The binder covered a largely hydrophobic, helical surface on a bacterial HTH marR-type domain-containing protein. Helices from near both ends of the target chain supplied its nonpolar side chains, and charged residues lay along its rim. Every structure described here was a computed model of the two proteins together, and every binding outcome was a prediction drawn from such models, not a measurement.

Target sequence: MTSPEDSSDHSDNLSEEDLIRAFDSMFLSMMRFTKKQILEESIHQSVITPPQFGLLCCLVHTGSQTMKELSERMDLTHGASTGLVDRLHKLGLVSRDRSSEDRRVVHVEITPEGQQLIQRIDQRRHAILRKIVSHLTPEERRLMLKIDSIVKEKLMNHVE

Starting minibinder, 72 residues: SEEEKEIVFMLIEDLKSFFKLARKINKEGEITDEEFEELKRILKRMMIKLYALVGMNGKEARKYVKKVLKED

Folding the sequences together gives this model.
């Protein structure tokens, strides 16, 4: 009969998944300030850019969305979100469909190819981040989550 | 690959810079505008390296990262 491990499991609300999420949160927050540079660097034959990745992840989570909903969720202008969707559509990673009730409304949905790409990218990103966070001290794990919170608060106050 | 290992090593160096700054911010109890700009620069370098590792082959990723580091 094995005893439960020490109290680290109960007091450890700093799981590797929480730490990976904190990195993702901080990186996502930074996309609002570095979009142009990241987009240019995607032409070095990256499959997709970080903003395009974020949009695909959004669609995986929510399912079909209107262009208006996507623009609001991504905090982008209509033109910027339309450009991202157009690039993803040309790559076969999303589909577009006009509402039968209002032809001005465009619904966007991730394709099976888009889902497969997201899964592959996500698995690779998590593997890299998991290796990194596994070497962090308990102090560093706590600091990472604290800094993530501070970044979110600073960007909320500054951007909004 | 060897190229990917080099990028991971550089990412770990960025992480050390991140925690050096994080400890300073934690000790002060607040983040200054200057510290926030430095944090953004560190996170940008880390994001670029992670994205390269995820989205490019090792040789292309290494070339890309070396270019960005020269700009920093």

The binder's first helix laid Phe18, Phe19 and Ala22 along the stretch containing target Leu143, Met144 and Ile147. Its second helix brought Leu43, Met46, Met47 and Leu50 around target Phe27. At the rim, salt bridges joined binder Glu4 to target Arg124, binder Arg23 to target Glu139 and Glu140, and binder Asp33 to target Lys154. Each step applied script-chosen changes to the current lead, initially this starting design.

## Step 1: Positions 36 and 56

Changing Phe36 to Met and Met56 to Leu gave a far poorer predicted binder, and neither change was kept. On the second helix, Phe36 had rested against target Lys154, while Met36 also reached target Val151 and Leu155. In the following loop, Leu56 lost the contact that methionine had made with target Ser46. The binder shifted on the surface, and its Leu39 left target Ile147. This rearrangement may have been costly, but the loss could not be assigned to either change alone.

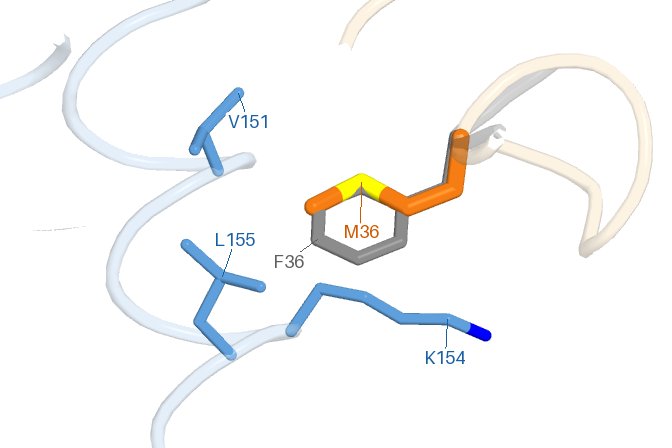
Binder Phe36 to Met is shown with the old side chain gray, the new one orange, and target Val151, Lys154 and Leu155 blue. The close-ups each come from a single predicted structure, whose polar contacts are dashed; the text goes by what most predictions agree on, which may be fewer bonds.

## Step 2: Position 47

Met47 to Gln, on the second helix, produced a comparable predicted binder and was not adopted. Methionine had touched target Phe27, Met31 and Ile38, whereas the more polar glutamine retained only Phe27, suggesting that the other contacts were dispensable here.

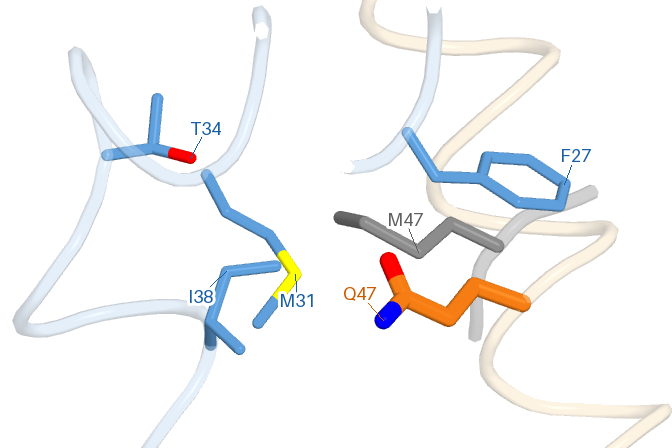
Binder Met47 to Gln appears beside target Phe27, Met31 and Ile38.

## Step 3: Position 40

With Lys40 to Met, the design was a better predicted binder and became the current lead. The lysine, on the second helix, had lain against target Met30. Methionine preserved that contact and added target Phe33 and Val151, bridging helices from opposite ends of the target chain. A flexible, uncharged side chain probably suited this nonpolar patch better than one whose charged tip needs water.

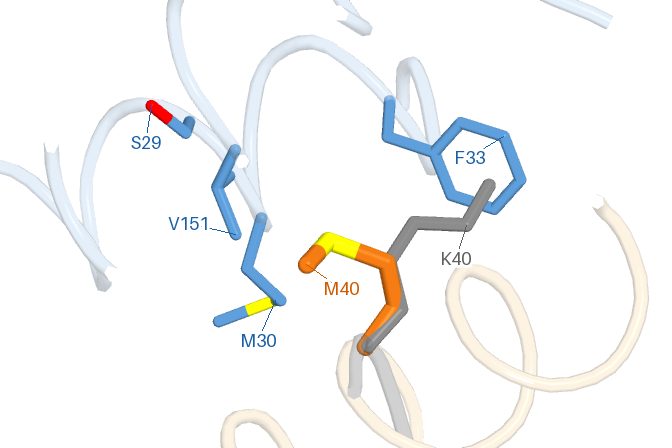
Binder Lys40 to Met is drawn with target Met30, Phe33 and Val151.

## Step 4: Positions 15 and 36

Leu15 to Lys with Phe36 to Trp made neither a better nor a poorer predicted binder, so the current lead stood. On the first helix, Lys15 gave up leucine's contact with target Phe23 but stayed against target Ile132 and hydrogen-bonded to its backbone, perhaps an even trade. Tryptophan, although larger, met the same target residues as phenylalanine in the current lead: Phe33, Val151 and Lys154.

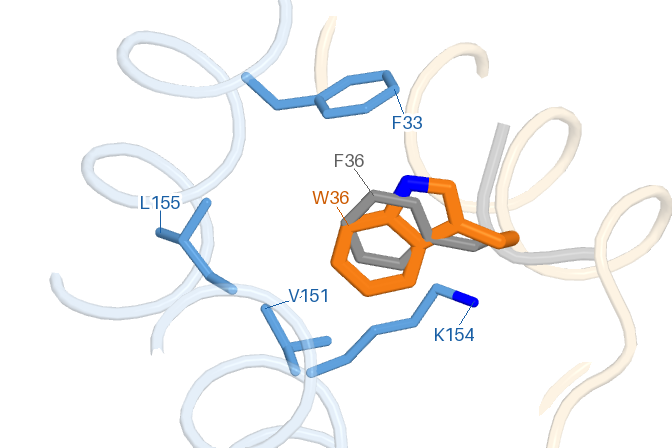
Binder Phe36 to Trp is shown near target Phe33, Val151 and Lys154.

## Step 5: Positions 61 and 69

Ala61 to Val and Leu69 to Ile, both on the third helix, yielded a similar predicted binder and were set aside. Neither original residue had consistently engaged the target. Val61 reached target Leu117 and Arg120, and Ile69 reached target Leu91, but the wider footprint brought no evident benefit.

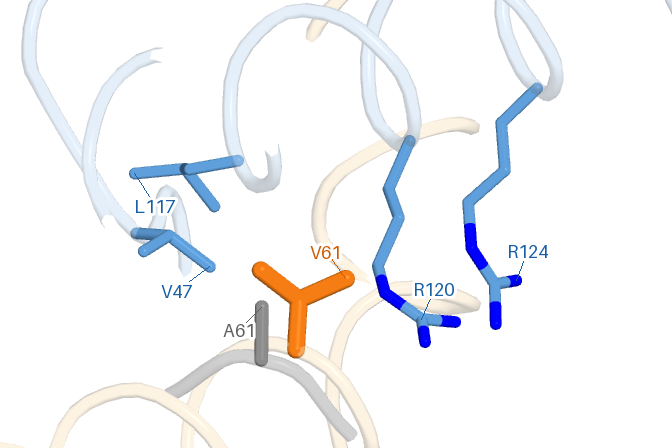
Binder Ala61 to Val appears with target Leu117, Arg120 and Arg124.

## Step 6: Positions 36 and 52

The variant combining Phe36 to Met and Ala52 to Asn was about as good a predicted binder as the current lead, which it did not replace. Met36 kept the aromatic ring's partners and added target Leu155, while position 52 remained off the interface. This tolerance cast suspicion on Met56 to Leu in step 1, although the binder had since acquired Met40.

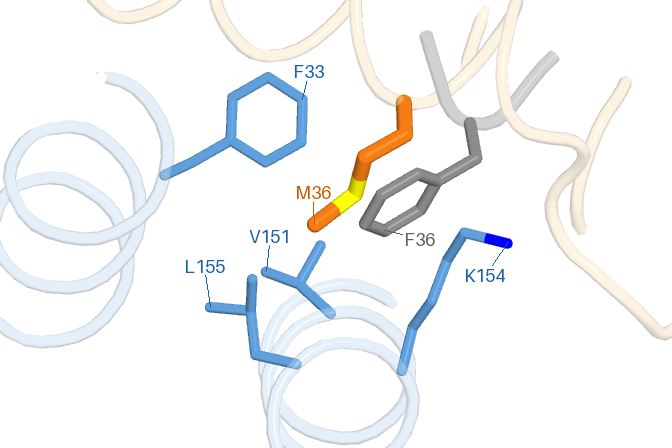
Binder Phe36 to Met is drawn among target Phe33, Val151, Lys154 and Leu155.

## Step 7: Position 44

Lys44 to Arg gave an essentially equivalent predicted binder and was not retained. Both long, positively charged side chains extended from the second helix to target Met30 and Ile38, consistent with a conservative exchange.

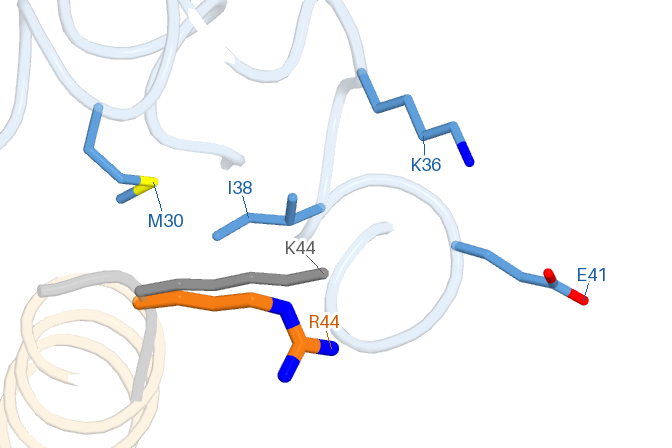
Binder Lys44 to Arg is shown beside target Met30, Ile38 and Glu41.

## Step 8: Position 54

Val54 to Lys made the design a poorer predicted binder and was discarded. At the end of the second helix, valine had nestled against target Ile121, Arg124 and Arg125, of which lysine kept only Ile121. Binder Met47 also lost target Ile38. A long, positive side chain was probably ill suited to a site bordered by arginines.

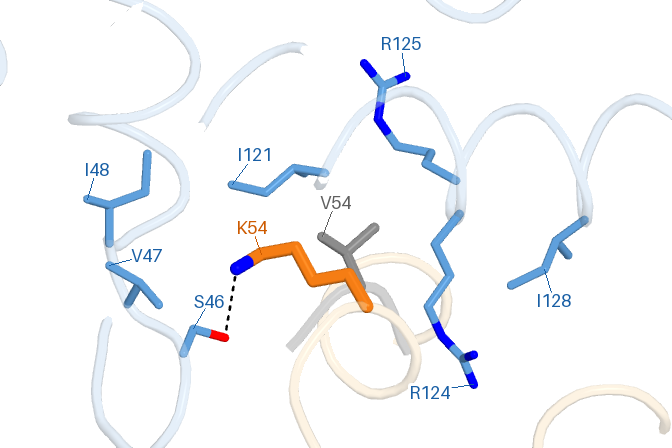
Binder Val54 to Lys appears near target Ile121, Arg124 and Arg125.

## Step 9: Positions 23 and 58

After Arg23 to Met and Gly58 to Asp, the design was much the same as a predicted binder, and neither change went forward. Met23, on the first helix, still touched target Leu143 but could not form arginine's salt bridges to target Glu139 and Glu140. On the third helix, Asp58 made a new contact with target Arg124. The effects may have been small or may have cancelled.

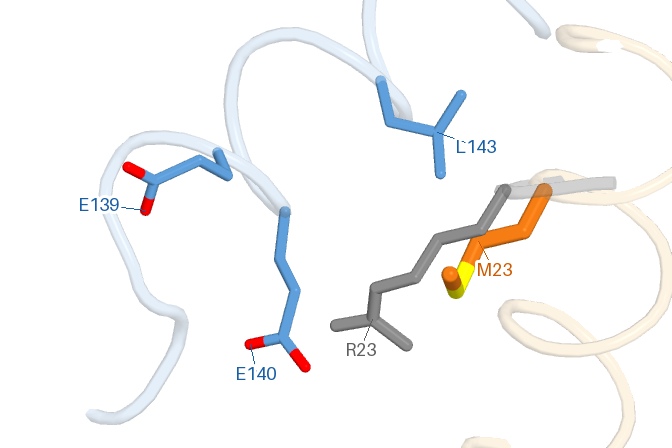
Binder Arg23 to Met is drawn with target Glu139, Glu140 and Leu143.

## Step 10: Position 51

Tyr51 to His resulted in a predicted binder on a par with the current lead and was set aside. The smaller ring, on the second helix, exchanged contact with target Leu39 for target Thr49 and Pro50. Both residues hydrogen-bonded to the backbone of target Ile48, which may explain the tolerance.

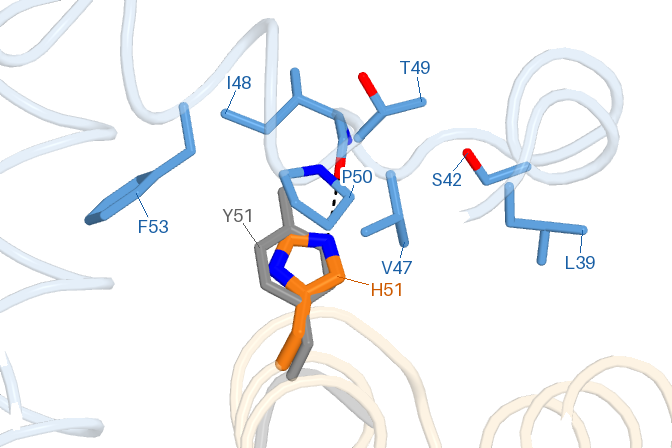
Binder Tyr51 to His is shown with target Leu39, Ile48, Thr49 and Pro50.

## Step 11: Positions 3 and 47

Together, Glu3 to Ala and Met47 to Pro produced a poorer predicted binder, and both were dropped. Position 3, early in the first helix, lay outside the interface in both forms. Pro47 retained target Phe27 and Met30 but lost target Met31 and Ile38. Because glutamine had shed those same contacts without penalty, proline's tendency to disrupt a helix was the likelier cause, though it was not tested alone.

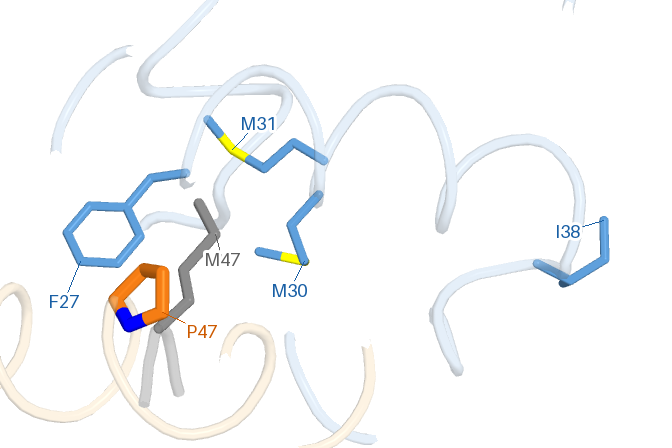
Binder Met47 to Pro appears beside target Phe27, Met30, Met31 and Ile38.

## Step 12: Positions 3 and 22

Glu3 to Gln paired with Ala22 to Gly gave a comparable predicted binder, leaving the current lead in place. Position 3 again stayed clear of the target. Without alanine's methyl group, position 22 only grazed target Leu143 and Ile147, but neighbouring binder Phe19 picked up target Leu143, possibly compensating.

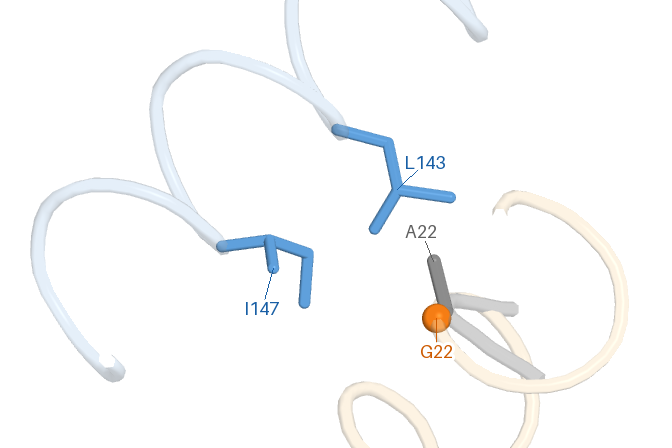
Binder Ala22 to Gly is drawn with target Leu143 and Ile147.

## Step 13: Positions 19 and 52

Changing Phe19 to Leu and Ala52 to Ser left a predicted binder of similar standing, and the pair was not kept. Phenylalanine had spanned target Leu136, Glu140 and Met144, whereas leucine reached only Glu140. Ser52 brushed target Ser42 and Ile43. New contacts from binder Val8 and Ile12 to target Lys131 and Ile132, respectively, may have offset the loss of the ring.

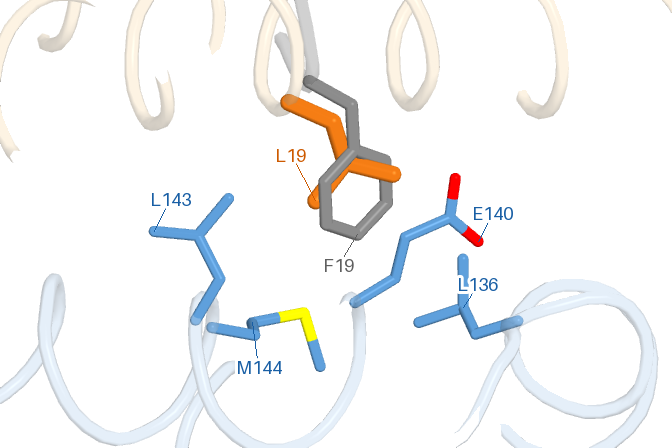
Binder Phe19 to Leu is shown near target Leu136, Glu140 and Met144.

## Step 14: Position 61

On its own, Ala61 to Val made no appreciably better or poorer predicted binder and was not adopted. Valine only skimmed target Leu117, so extra bulk at this third-helix position again seemed to offer little.

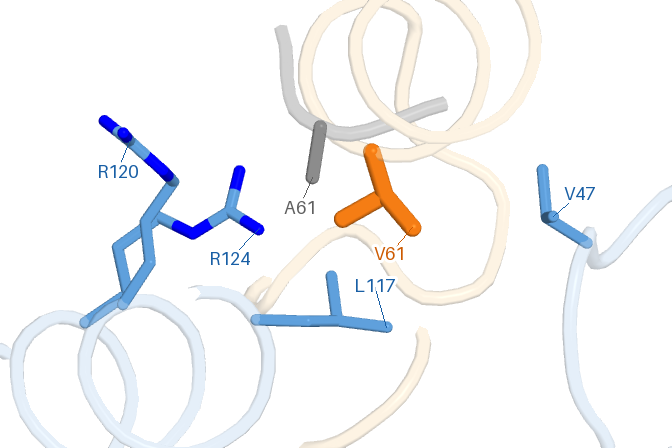
Binder Ala61 to Val appears beside target Val47, Leu117 and Arg120.

## Step 15: Positions 51 and 54

Combining Tyr51 to His with Val54 to Ser yielded a better predicted binder, which became the current lead. His51 kept the hydrogen bond to the backbone of target Ile48 and leaned on target Pro50 instead of Leu39. Ser54 retained target Arg125 but relinquished target Ile121 and Arg124. Binder Leu11 and Leu53 also lost nonpolar contacts, so the contacts did not readily explain the gain.

Since histidine alone had been neutral in step 10, serine appeared to make the difference, either by itself or together with histidine. A small, uncharged polar group may have fitted beside the target arginines more comfortably than valine or lysine.

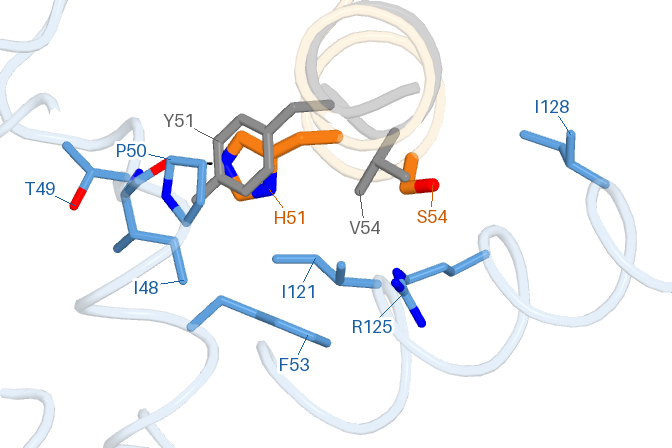
Binder Tyr51 to His and Val54 to Ser are drawn with target Ile48, Pro50, Ile121 and Arg125.

## Step 16: Positions 19 and 50

With Phe19 to Asp and Leu50 to Phe, the design was a far poorer predicted binder and was discarded. It could not be placed reliably on the target, so its contacts were unknown. Aspartate may have put a negative charge where the ring had met target Leu136, Glu140 and Met144. Phenylalanine may have crowded the space that Leu50 had filled among target Phe27, Arg125, Ile128 and Leu129. Either change, or both, could have been responsible.

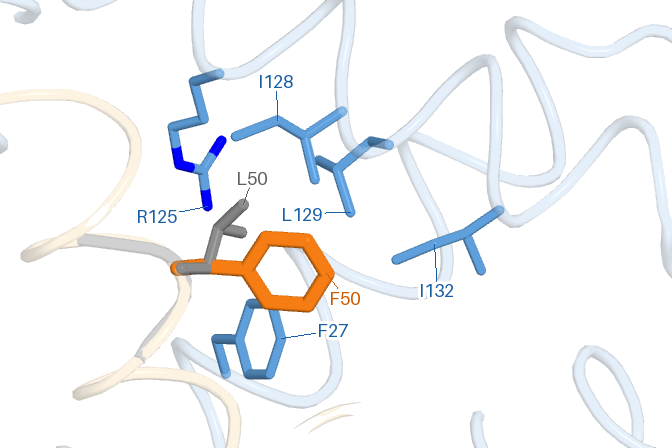
Binder Leu50 to Phe is laid onto the earlier design's pose, with target Phe27, Arg125, Ile128 and Leu129.

## The resulting design

The best design came from step 15 and carried Lys40 to Met, Tyr51 to His and Val54 to Ser. It was a far better predicted binder than the starting design, and its interface was modelled with confidence.

Final sequence: SEEEKEIVFMLIEDLKSFFKLARKINKEGEITDEEFEELMRILKRMMIKLHALSGMNGKEARKYVKKVLKED

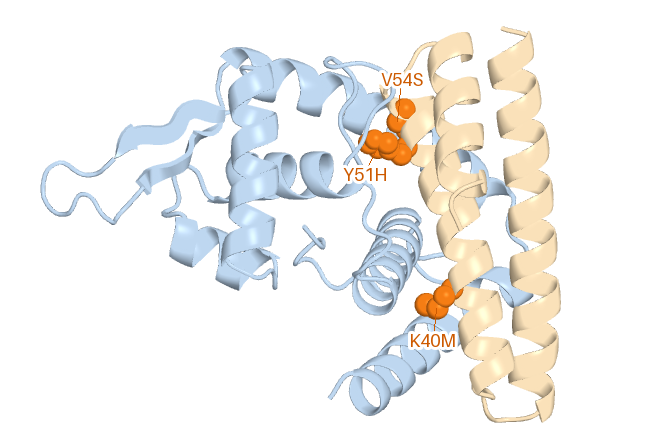
The whole final complex is shown with the target pale blue, the binder pale orange, and side chains that differ from the start as orange spheres.

## What the predictions favored

The predictions favored a hydrophobic second helix, with binder Leu43, Met46, Met47 and Leu50 around target Phe27 and a flexible nonpolar residue at position 40 reaching target Met30, Phe33 and Val151. Binder Phe18 and Phe19 extended this face toward target Met144, although several of these roles rested on modelled contacts alone. Binder position 36 accepted various large nonpolar side chains once Met40 was present. The preferred pairing at positions 51 and 54 was a histidine hydrogen-bonded to the backbone of target Ile48 and a small, neutral serine beside target Arg125.

Added nonpolar bulk on the third helix brought no predicted gain. The clearest thing to avoid was a long, positive side chain at binder position 54. Paired changes also argued, less directly, against proline at 47, leucine in place of Met56, and aspartate at 19 combined with a bulky ring at 50.